Engineer: The target is 3-demethylubiquinone-9 3-methyltransferase from Hyphomicrobiales, possibly just one domain of it.

Target sequence: MKVLANIDFDGDCREAFTSYAEIVGGEIKAMISHRDMPGMAGDVQEDQKDRIIHAWIDIGDQALMGQDMQDFSGRKGMGVTVAADTKDEAKRIFDALADGGSVQIPFGEQPWSKGFGLLNDRWGVTWVIDTADAA

Starting nanobody: EVQLQASGGGLVQPGGSLRLSCAASGITSDIIGMSWYRQAPGKQREVVATIFARGITLYQDSVEGRFTISRDMAKNTVYLQMNSLKPEDTAVYFCNALVVDSDGKEYWGQGTQVTVSS

Backbone model:
Amino acid sequence: MKVLANIDFDGDCREAFTSYAEIVGGEIKAMISHRDMPGMAGDVQEDQKDRIIHAWIDIGDQALMGQDMQDFSGRKGMGVTVAADTKDEAKRIFDALADGGSVQIPFGEQPWSKGFGLLNDRWGVTWVIDTADAA
Amino acid sequence: EVQLQASGGGLVQPGGSLRLSCAASGITSDIIGMSWYRQAPGKQREVVATIFARGITLYQDSVEGRFTISRDMAKNTVYLQMNSLKPEDTAVYFCNALVVDSDGKEYWGQGTQVTVSS
Repeated sequence: MKVLANIDFDGDCREAFTSYAEIVGGEIKAMISHRDMPGMAGDVQEDQKDRIIHAWIDIGDQALMGQDMQDFSGRKGMGVTVAADTKDEAKRIFDALADGGSVQIPFGEQPWSKGFGLLNDRWGVTWVIDTADAA
Repeated sequence: EVQLQASGGGLVQPGGSLRLSCAASGITSDIIGMSWYRQAPGKQREVVATIFARGITLYQDSVEGRFTISRDMAKNTVYLQMNSLKPEDTAVYFCNALVVDSDGKEYWGQGTQVTVSS
């Protein structure tokens, strides 16, 4: 059994997933648009052909999936947690994801973590950034 | 090693139906998508239908509304229900799996012949 998350976007999937792979050191294994599937059924207008049908990033032995959802209505009550191996790495990831977004909890020490933060990135995805090292 | 085994082809009258199946074995990584392709005599192999890991399906325009791709995730098996068959659907049908690994490899099954003739 595998459990994989899927993150829906409204046209930003390619940009977001390309950025995520770079920031967390992942590999893009799929980034398939309607344009990549010529002759396949669907009443897709030219300005919609670059929307992503399916995206897949490998991150070590884990993965994230994504798409540009036709009836996108936003995200509520969900997010992605990254527990980086070191505080310095967690800080770098936090700062990179927060660029162009908003910070809910600034990255810093907490009673339960030597480095923790909460942010919404510029595409509206919520991230919890934590440090895996013992406090 | 990944192996794909396609079956269910045959001879059928125009307007008839067939159901193809393709069982994948030896899968040690996640499957990004599975597809059916076909190759008619003297033609290049073409994609007919695709189903992605999250369940999204796409169809070639000429088969949309007549063919349905589906899957059984527990068995790593993909199916193609072919209805309202036409002589131009005559081809060898192949299944394909795109599997997540370091090389992004595609795997192909042996073909199954579909013949639509009176």

Analyst: All structures and binding outcomes here come from prediction, not measurement.

Engineer: Numbering each chain sequentially, the first step is T50V, L58R and Y59V in CDR2. Leu58 rests on target Met37 and Ile53, while Thr50 and Tyr59 graze the loop around target Met40. What happens?

Analyst: Computed binding holds level, so the starting design remains the parent. Val50 meets target Met37, Arg58 lies against Met37 and Met40, and Val59 makes a backbone hydrogen bond with Ala41. Arginine's long hydrocarbon stem may stand in for leucine.

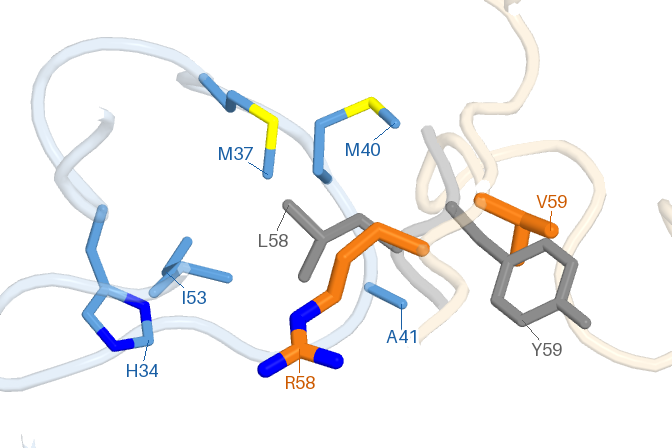
L58R and Y59V near target Met37, Met40 and Ala41, with old side chains gray, new ones orange and the target blue. Each close-up shows one of several predicted models, with close polar atoms joined by dashes; the discussion ignores those that don't recur across predictions.

Engineer: What about I32Y, R54Q and V100E? Binder Ile32 in CDR1 and Val100 in CDR3 both touch target Lys29 and Trp56. Arg54 in CDR2 hydrogen-bonds to target Asn6 and Gln67 and pairs with Asp8.

Analyst: Computed binding goes down sharply, with no reliable pose. Added bulk and charge beside the target's tryptophan could be responsible, but the replacements cannot be separated.

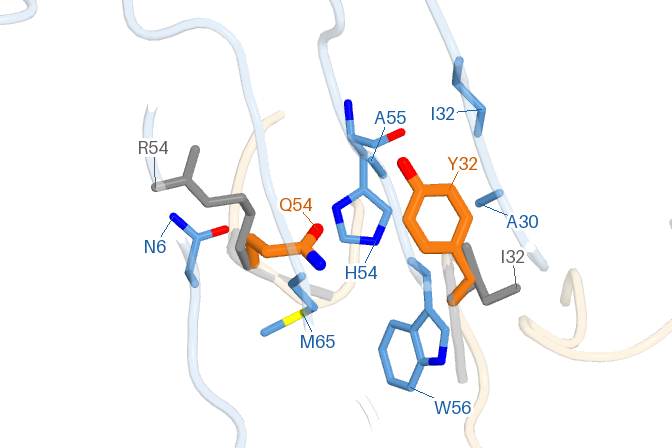
R54Q and I32Y overlaid on the parent's pose, near target Asn6, Ala30 and Trp56.

Engineer: And L98Y, at a CDR3 leucine with no lasting target contact?

Analyst: It is computed to be strongly unfavorable, leaving the nanobody's placement uncertain. The contacts do not explain why.

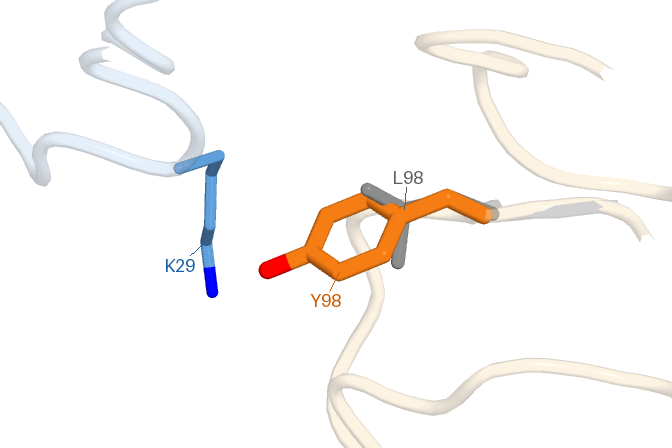
L98Y overlaid on the parent's pose, beside target Lys29.

Engineer: R54T removes the arginine's hydrogen bonds to target Asn6 and Gln67 and its salt bridge with Asp8. How does that fare?

Analyst: Computed binding goes up, and this becomes the parent. Thr54 sits against target Asn6 and Met65. A compact residue may fit this strand surface better, since a salt bridge does not always repay the cost of desolvating and immobilizing arginine.

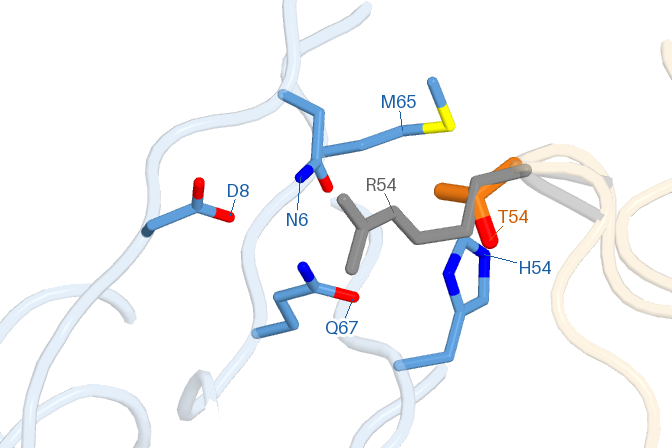
R54T among target Asn6, Asp8, Met65 and Gln67.

Engineer: Next come D30E, F52L and L58V. Asp30 in CDR1 pairs with target Lys2 and touches Trp56. Phe52 in CDR2 covers target Ile32, Met37, Ile53 and His54, and Leu58 meets Met37, Met40 and Ile53.

Analyst: Computed binding goes down steeply, and no dependable pose emerges. Losing the aromatic ring may leave that largely hydrophobic patch poorly filled, though the other replacements could contribute.

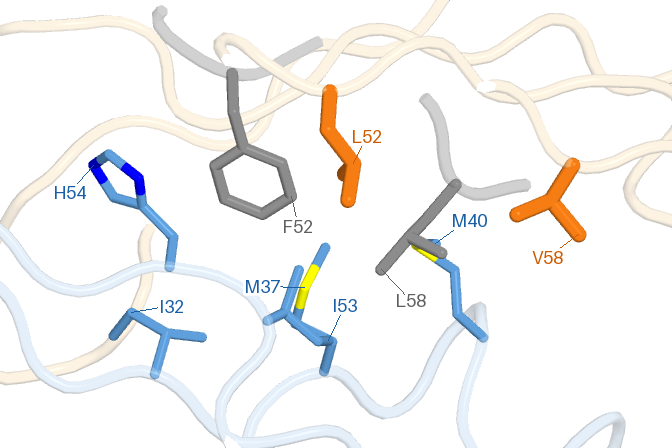
F52L and L58V near target Ile32, Met37, Ile53 and His54.

Engineer: How about I31L, F52N and Y59I? Ile31 in CDR1 brushes target Trp56, Phe52 covers the same patch, and Tyr59 now has a backbone bond to target Ala41.

Analyst: The set is computed to be highly unfavorable, without a settled pose. Small, polar asparagine is a plausible culprit on a greasy surface, but it is not tested alone.

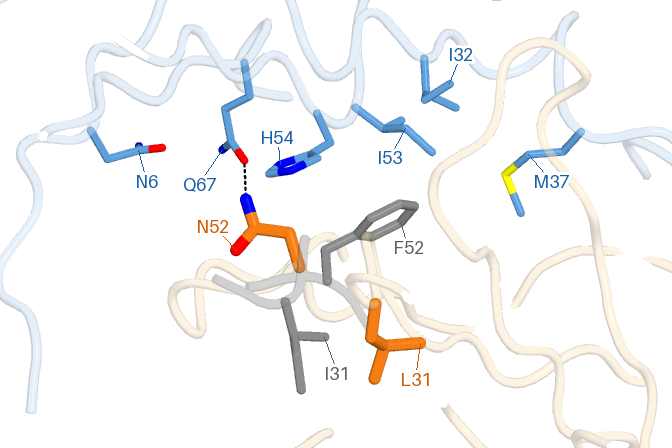
F52N and I31L near target Ile32, Ile53 and His54.

Engineer: What does I32L do by itself? That binder isoleucine lies on target Lys29, Ala30 and Trp56.

Analyst: Computed binding goes down a long way, and the pose becomes unreliable. Leucine is the same size but branches farther from the backbone, so shape probably matters here as well as hydrophobicity.

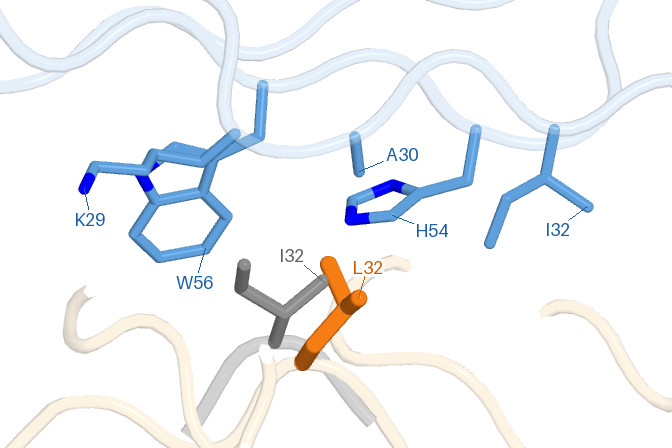
I32L beside target Lys29, Ala30 and Trp56.

Engineer: Take L58K, D101E and D103E. Leu58 touches target Met37, Met40 and Ile53. In CDR3, Asp101 sits near the like charge of target Asp58, and Asp103 has no regular partner.

Analyst: Computed binding is about the same, so the parent stays. Lys58 keeps leucine's partners, presumably through its hydrocarbon stem. Glu101 gains a hydrogen bond involving the backbone with target Lys29, which Glu103 only skims.

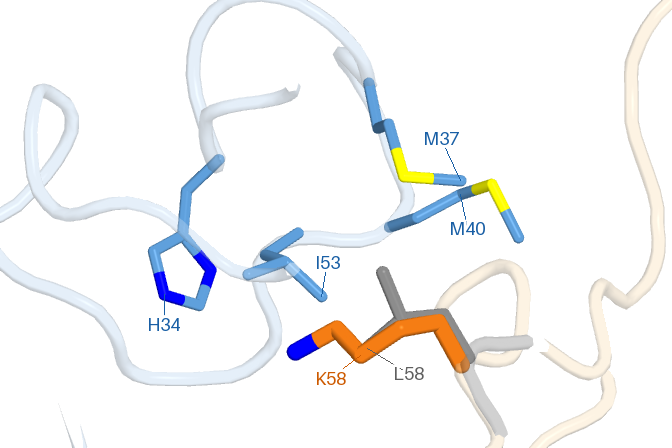
L58K against target Met37, Met40 and Ile53.

Engineer: Now D30V, L58D and V100Y. Asp30 pairs with target Lys2, Leu58 lies on the methionines, and Val100 touches target Lys29, Trp56 and Asp58.

Analyst: Together they are computed to be very unfavorable, with no trustworthy pose. Removing a salt bridge, putting a short acid against methionines and crowding the tryptophan could each do harm.

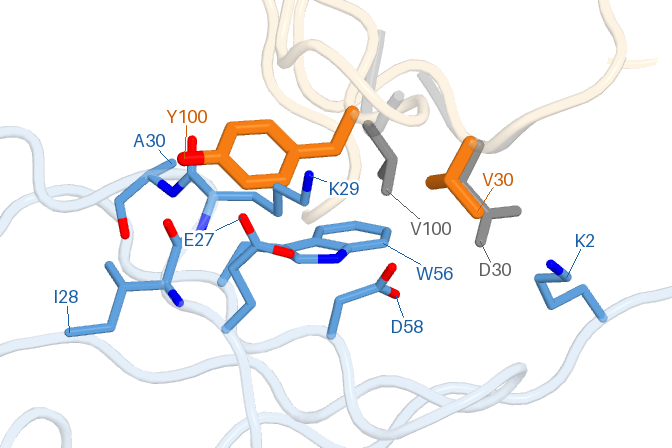
V100Y and D30V overlaid on the parent's pose, near target Lys2, Lys29 and Trp56.

Engineer: What about I32L with A53V and Y59L? Binder Ile32 touches target Lys29, Ala30 and Trp56, Ala53 in CDR2 also meets Trp56, and Tyr59 bonds to target Ala41.

Analyst: Computed binding goes down, though a pose survives. Val53 and Leu59 keep the old contacts, but Leu32 retains only target Trp56, again suggesting a shape mismatch. Why the drop is milder than with I32L alone is unclear.

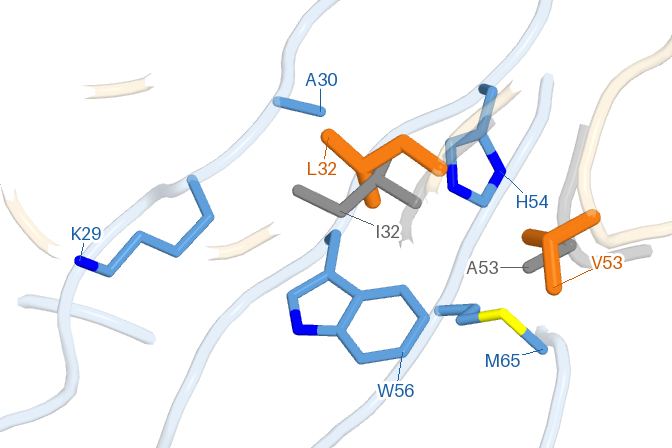
I32L and A53V near target Lys29, Ala30 and Trp56.

Engineer: And L58F, Y59F and D103I? Leu58 sits on target Met37, Met40 and Ile53, Tyr59 holds target Ala41 by its backbone, and Asp103 is free.

Analyst: Computed binding goes down heavily, leaving no convincing pose. A rigid ring at binder position 58 may fit less easily than a flexible chain, although nothing isolates it.

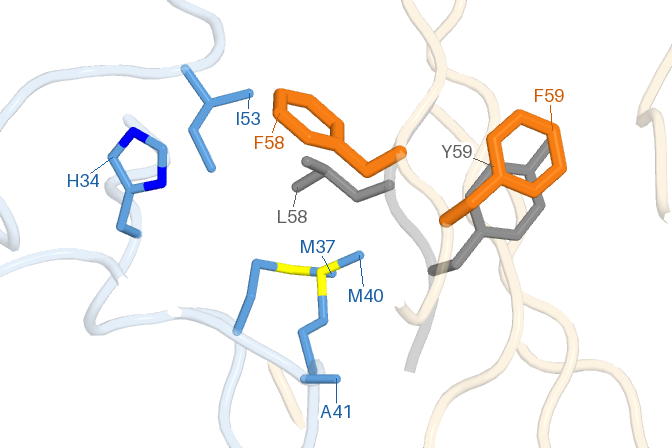
L58F and Y59F near target Met37, Met40 and Ala41.

Engineer: Consider I32Y, F52W and Y59F. Binder Ile32 lies by target Trp56, Phe52 covers the patch around target Ile53, and Tyr59 bonds to target Ala41.

Analyst: This is computed to be severely unfavorable, and the placement is uncertain. Enlarging both Ile32 and Phe52 may overfill the binder's contact with the target's strands.

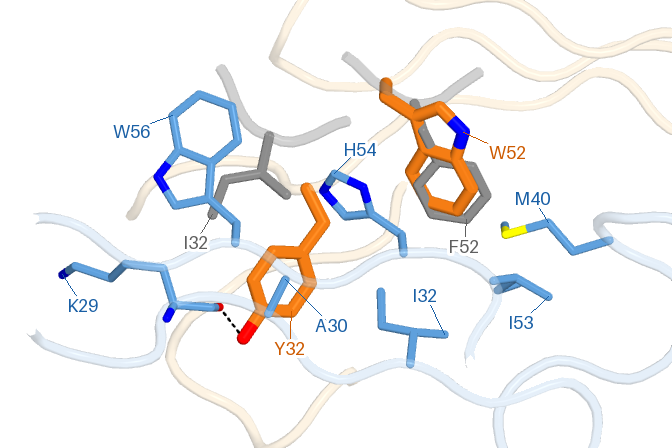
I32Y and F52W near target Ala30, Ile53, His54 and Trp56.

Engineer: What does I31V do, where isoleucine just brushes target Trp56?

Analyst: Computed binding hardly moves, and the parent is kept. Valine brushes the same tryptophan, while binder Thr50 loses its contact with target Met37. The missing methyl group probably contributes little.

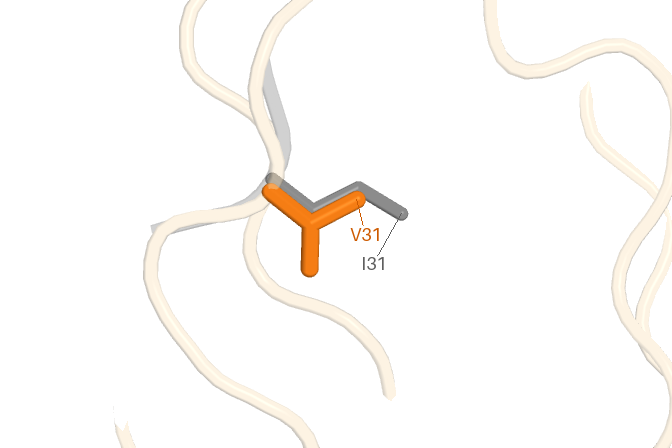
I31V, with no target residue close enough to be drawn.

Engineer: And I56R? This CDR2 isoleucine makes only glancing contact with target Ile53 and Gln67.

Analyst: It is computed to be favorable and is carried forward. Arg56 lies along target Ile53 and hydrogen-bonds to Gln67 and the backbones of Ile53 and Asp68. Its length and polar tip apparently reach groups that isoleucine cannot bond with.

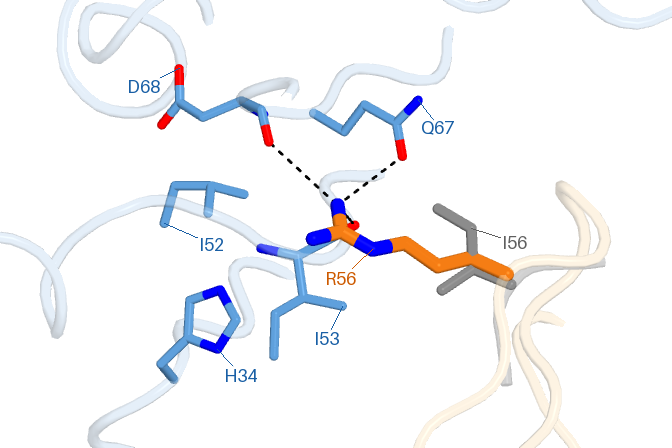
I56R near target Ile53, Gln67 and Asp68.

Engineer: F52Y adds a hydroxyl to the ring covering target Ile32, Met37, Ile53 and His54. Does it matter?

Analyst: Computed binding is essentially unchanged, so Phe52 stays. Tyrosine keeps those partners except Met37. The shared ring seems to do the work.

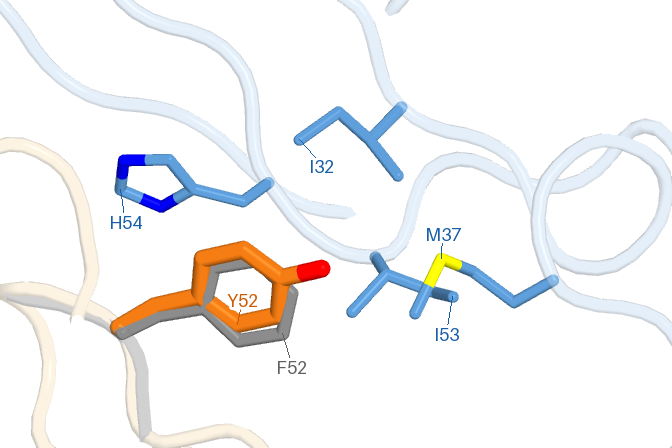
F52Y among target Ile32, Met37, Ile53 and His54.

Engineer: Next are G33Y, T54S and L58V. Gly33 in CDR1 has no consistent contact, Thr54 touches target Asn6 and Met65, and Leu58 meets target Met37, Met40 and Ile53.

Analyst: Computed binding goes up, giving a new parent. Tyr33 reaches target Ile32, Ser54 keeps only Met65, and Val58 retains leucine's partners. Binder Asp61 loses a hydrogen bond to target Ala41. The tyrosine's added packing may explain the gain, but the credit belongs to the set.

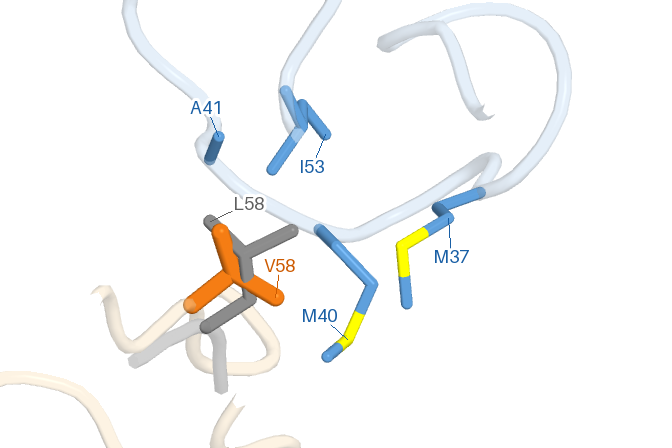
L58V beside target Met37, Met40 and Ile53.

Engineer: How does L98Y fare on this parent, where Leu98 still lacks a steady partner?

Analyst: This time computed binding stays level, and leucine is retained. Tyr98 hydrogen-bonds to the backbone of target Lys29. The intervening replacements may steady the pose enough to tolerate it, so a replacement's effect can depend on its background.

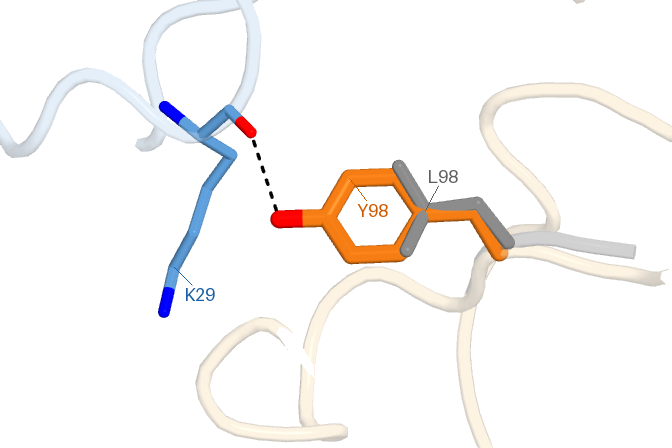
L98Y beside target Lys29.

Engineer: What about F52S, V58I and V100I? Phe52 and Val58 share target Met37 and Ile53, and Val100 touches target Lys29 and Trp56.

Analyst: Computed binding goes down drastically, with no credible pose. Serine's lack of a ring is the likeliest cause, though either extra methyl group could also interfere.

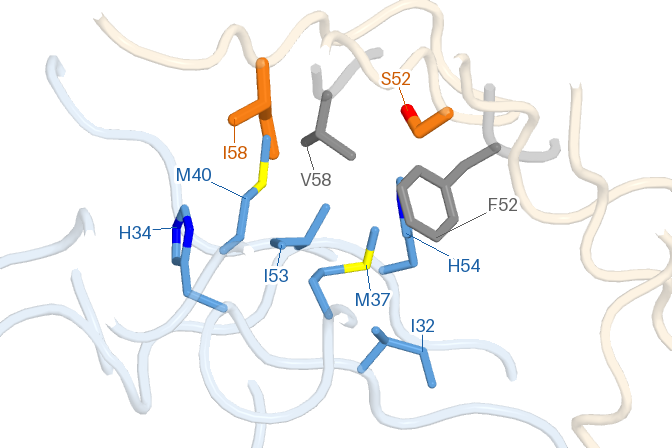
V58I and F52S near target Ile32, Met37, Met40 and Ile53.

Engineer: Which design is best overall?

Analyst: The one carrying G33Y, R54S, I56R and L58V. Its computed binding is far above the start's, although its predicted interface is only moderately confident.

Final nanobody: EVQLQASGGGLVQPGGSLRLSCAASGITSDIIYMSWYRQAPGKQREVVATIFASGRTVYQDSVEGRFTISRDMAKNTVYLQMNSLKPEDTAVYFCNALVVDSDGKEYWGQGTQVTVSS

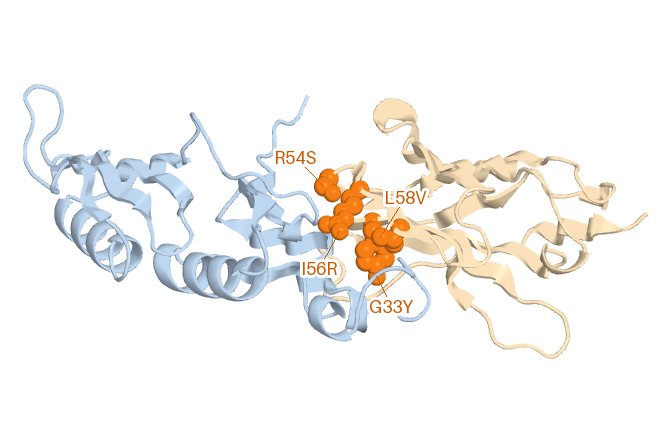
The final complex, with the target pale blue, the binder pale orange and the side chains that differ from the start as orange spheres.

Engineer: So what does this target want from a binder?

Analyst: The predictions favor phenylalanine or tyrosine at binder position 52, over target Ile32, Ile53 and His54, and isoleucine at binder position 32, by target Lys29. They favor a small residue at binder position 54, near target Met65, and arginine at 56, reaching target Gln67 and the nearby backbone. Binder position 58 accepts leucine, valine or a long basic chain against the target's methionines, and Tyr33 belongs to a favorable set. Binder Asp30 and Val100 contact target Trp56 and are best kept, although they are only ever changed alongside other residues.

The predictions argue against leucine at binder position 32 and, less certainly because the evidence comes from combinations, against tyrosine there, a smaller residue or tryptophan at 52, and aspartate or phenylalanine at 58. An extra hydrogen bond alone is no promise of better computed binding.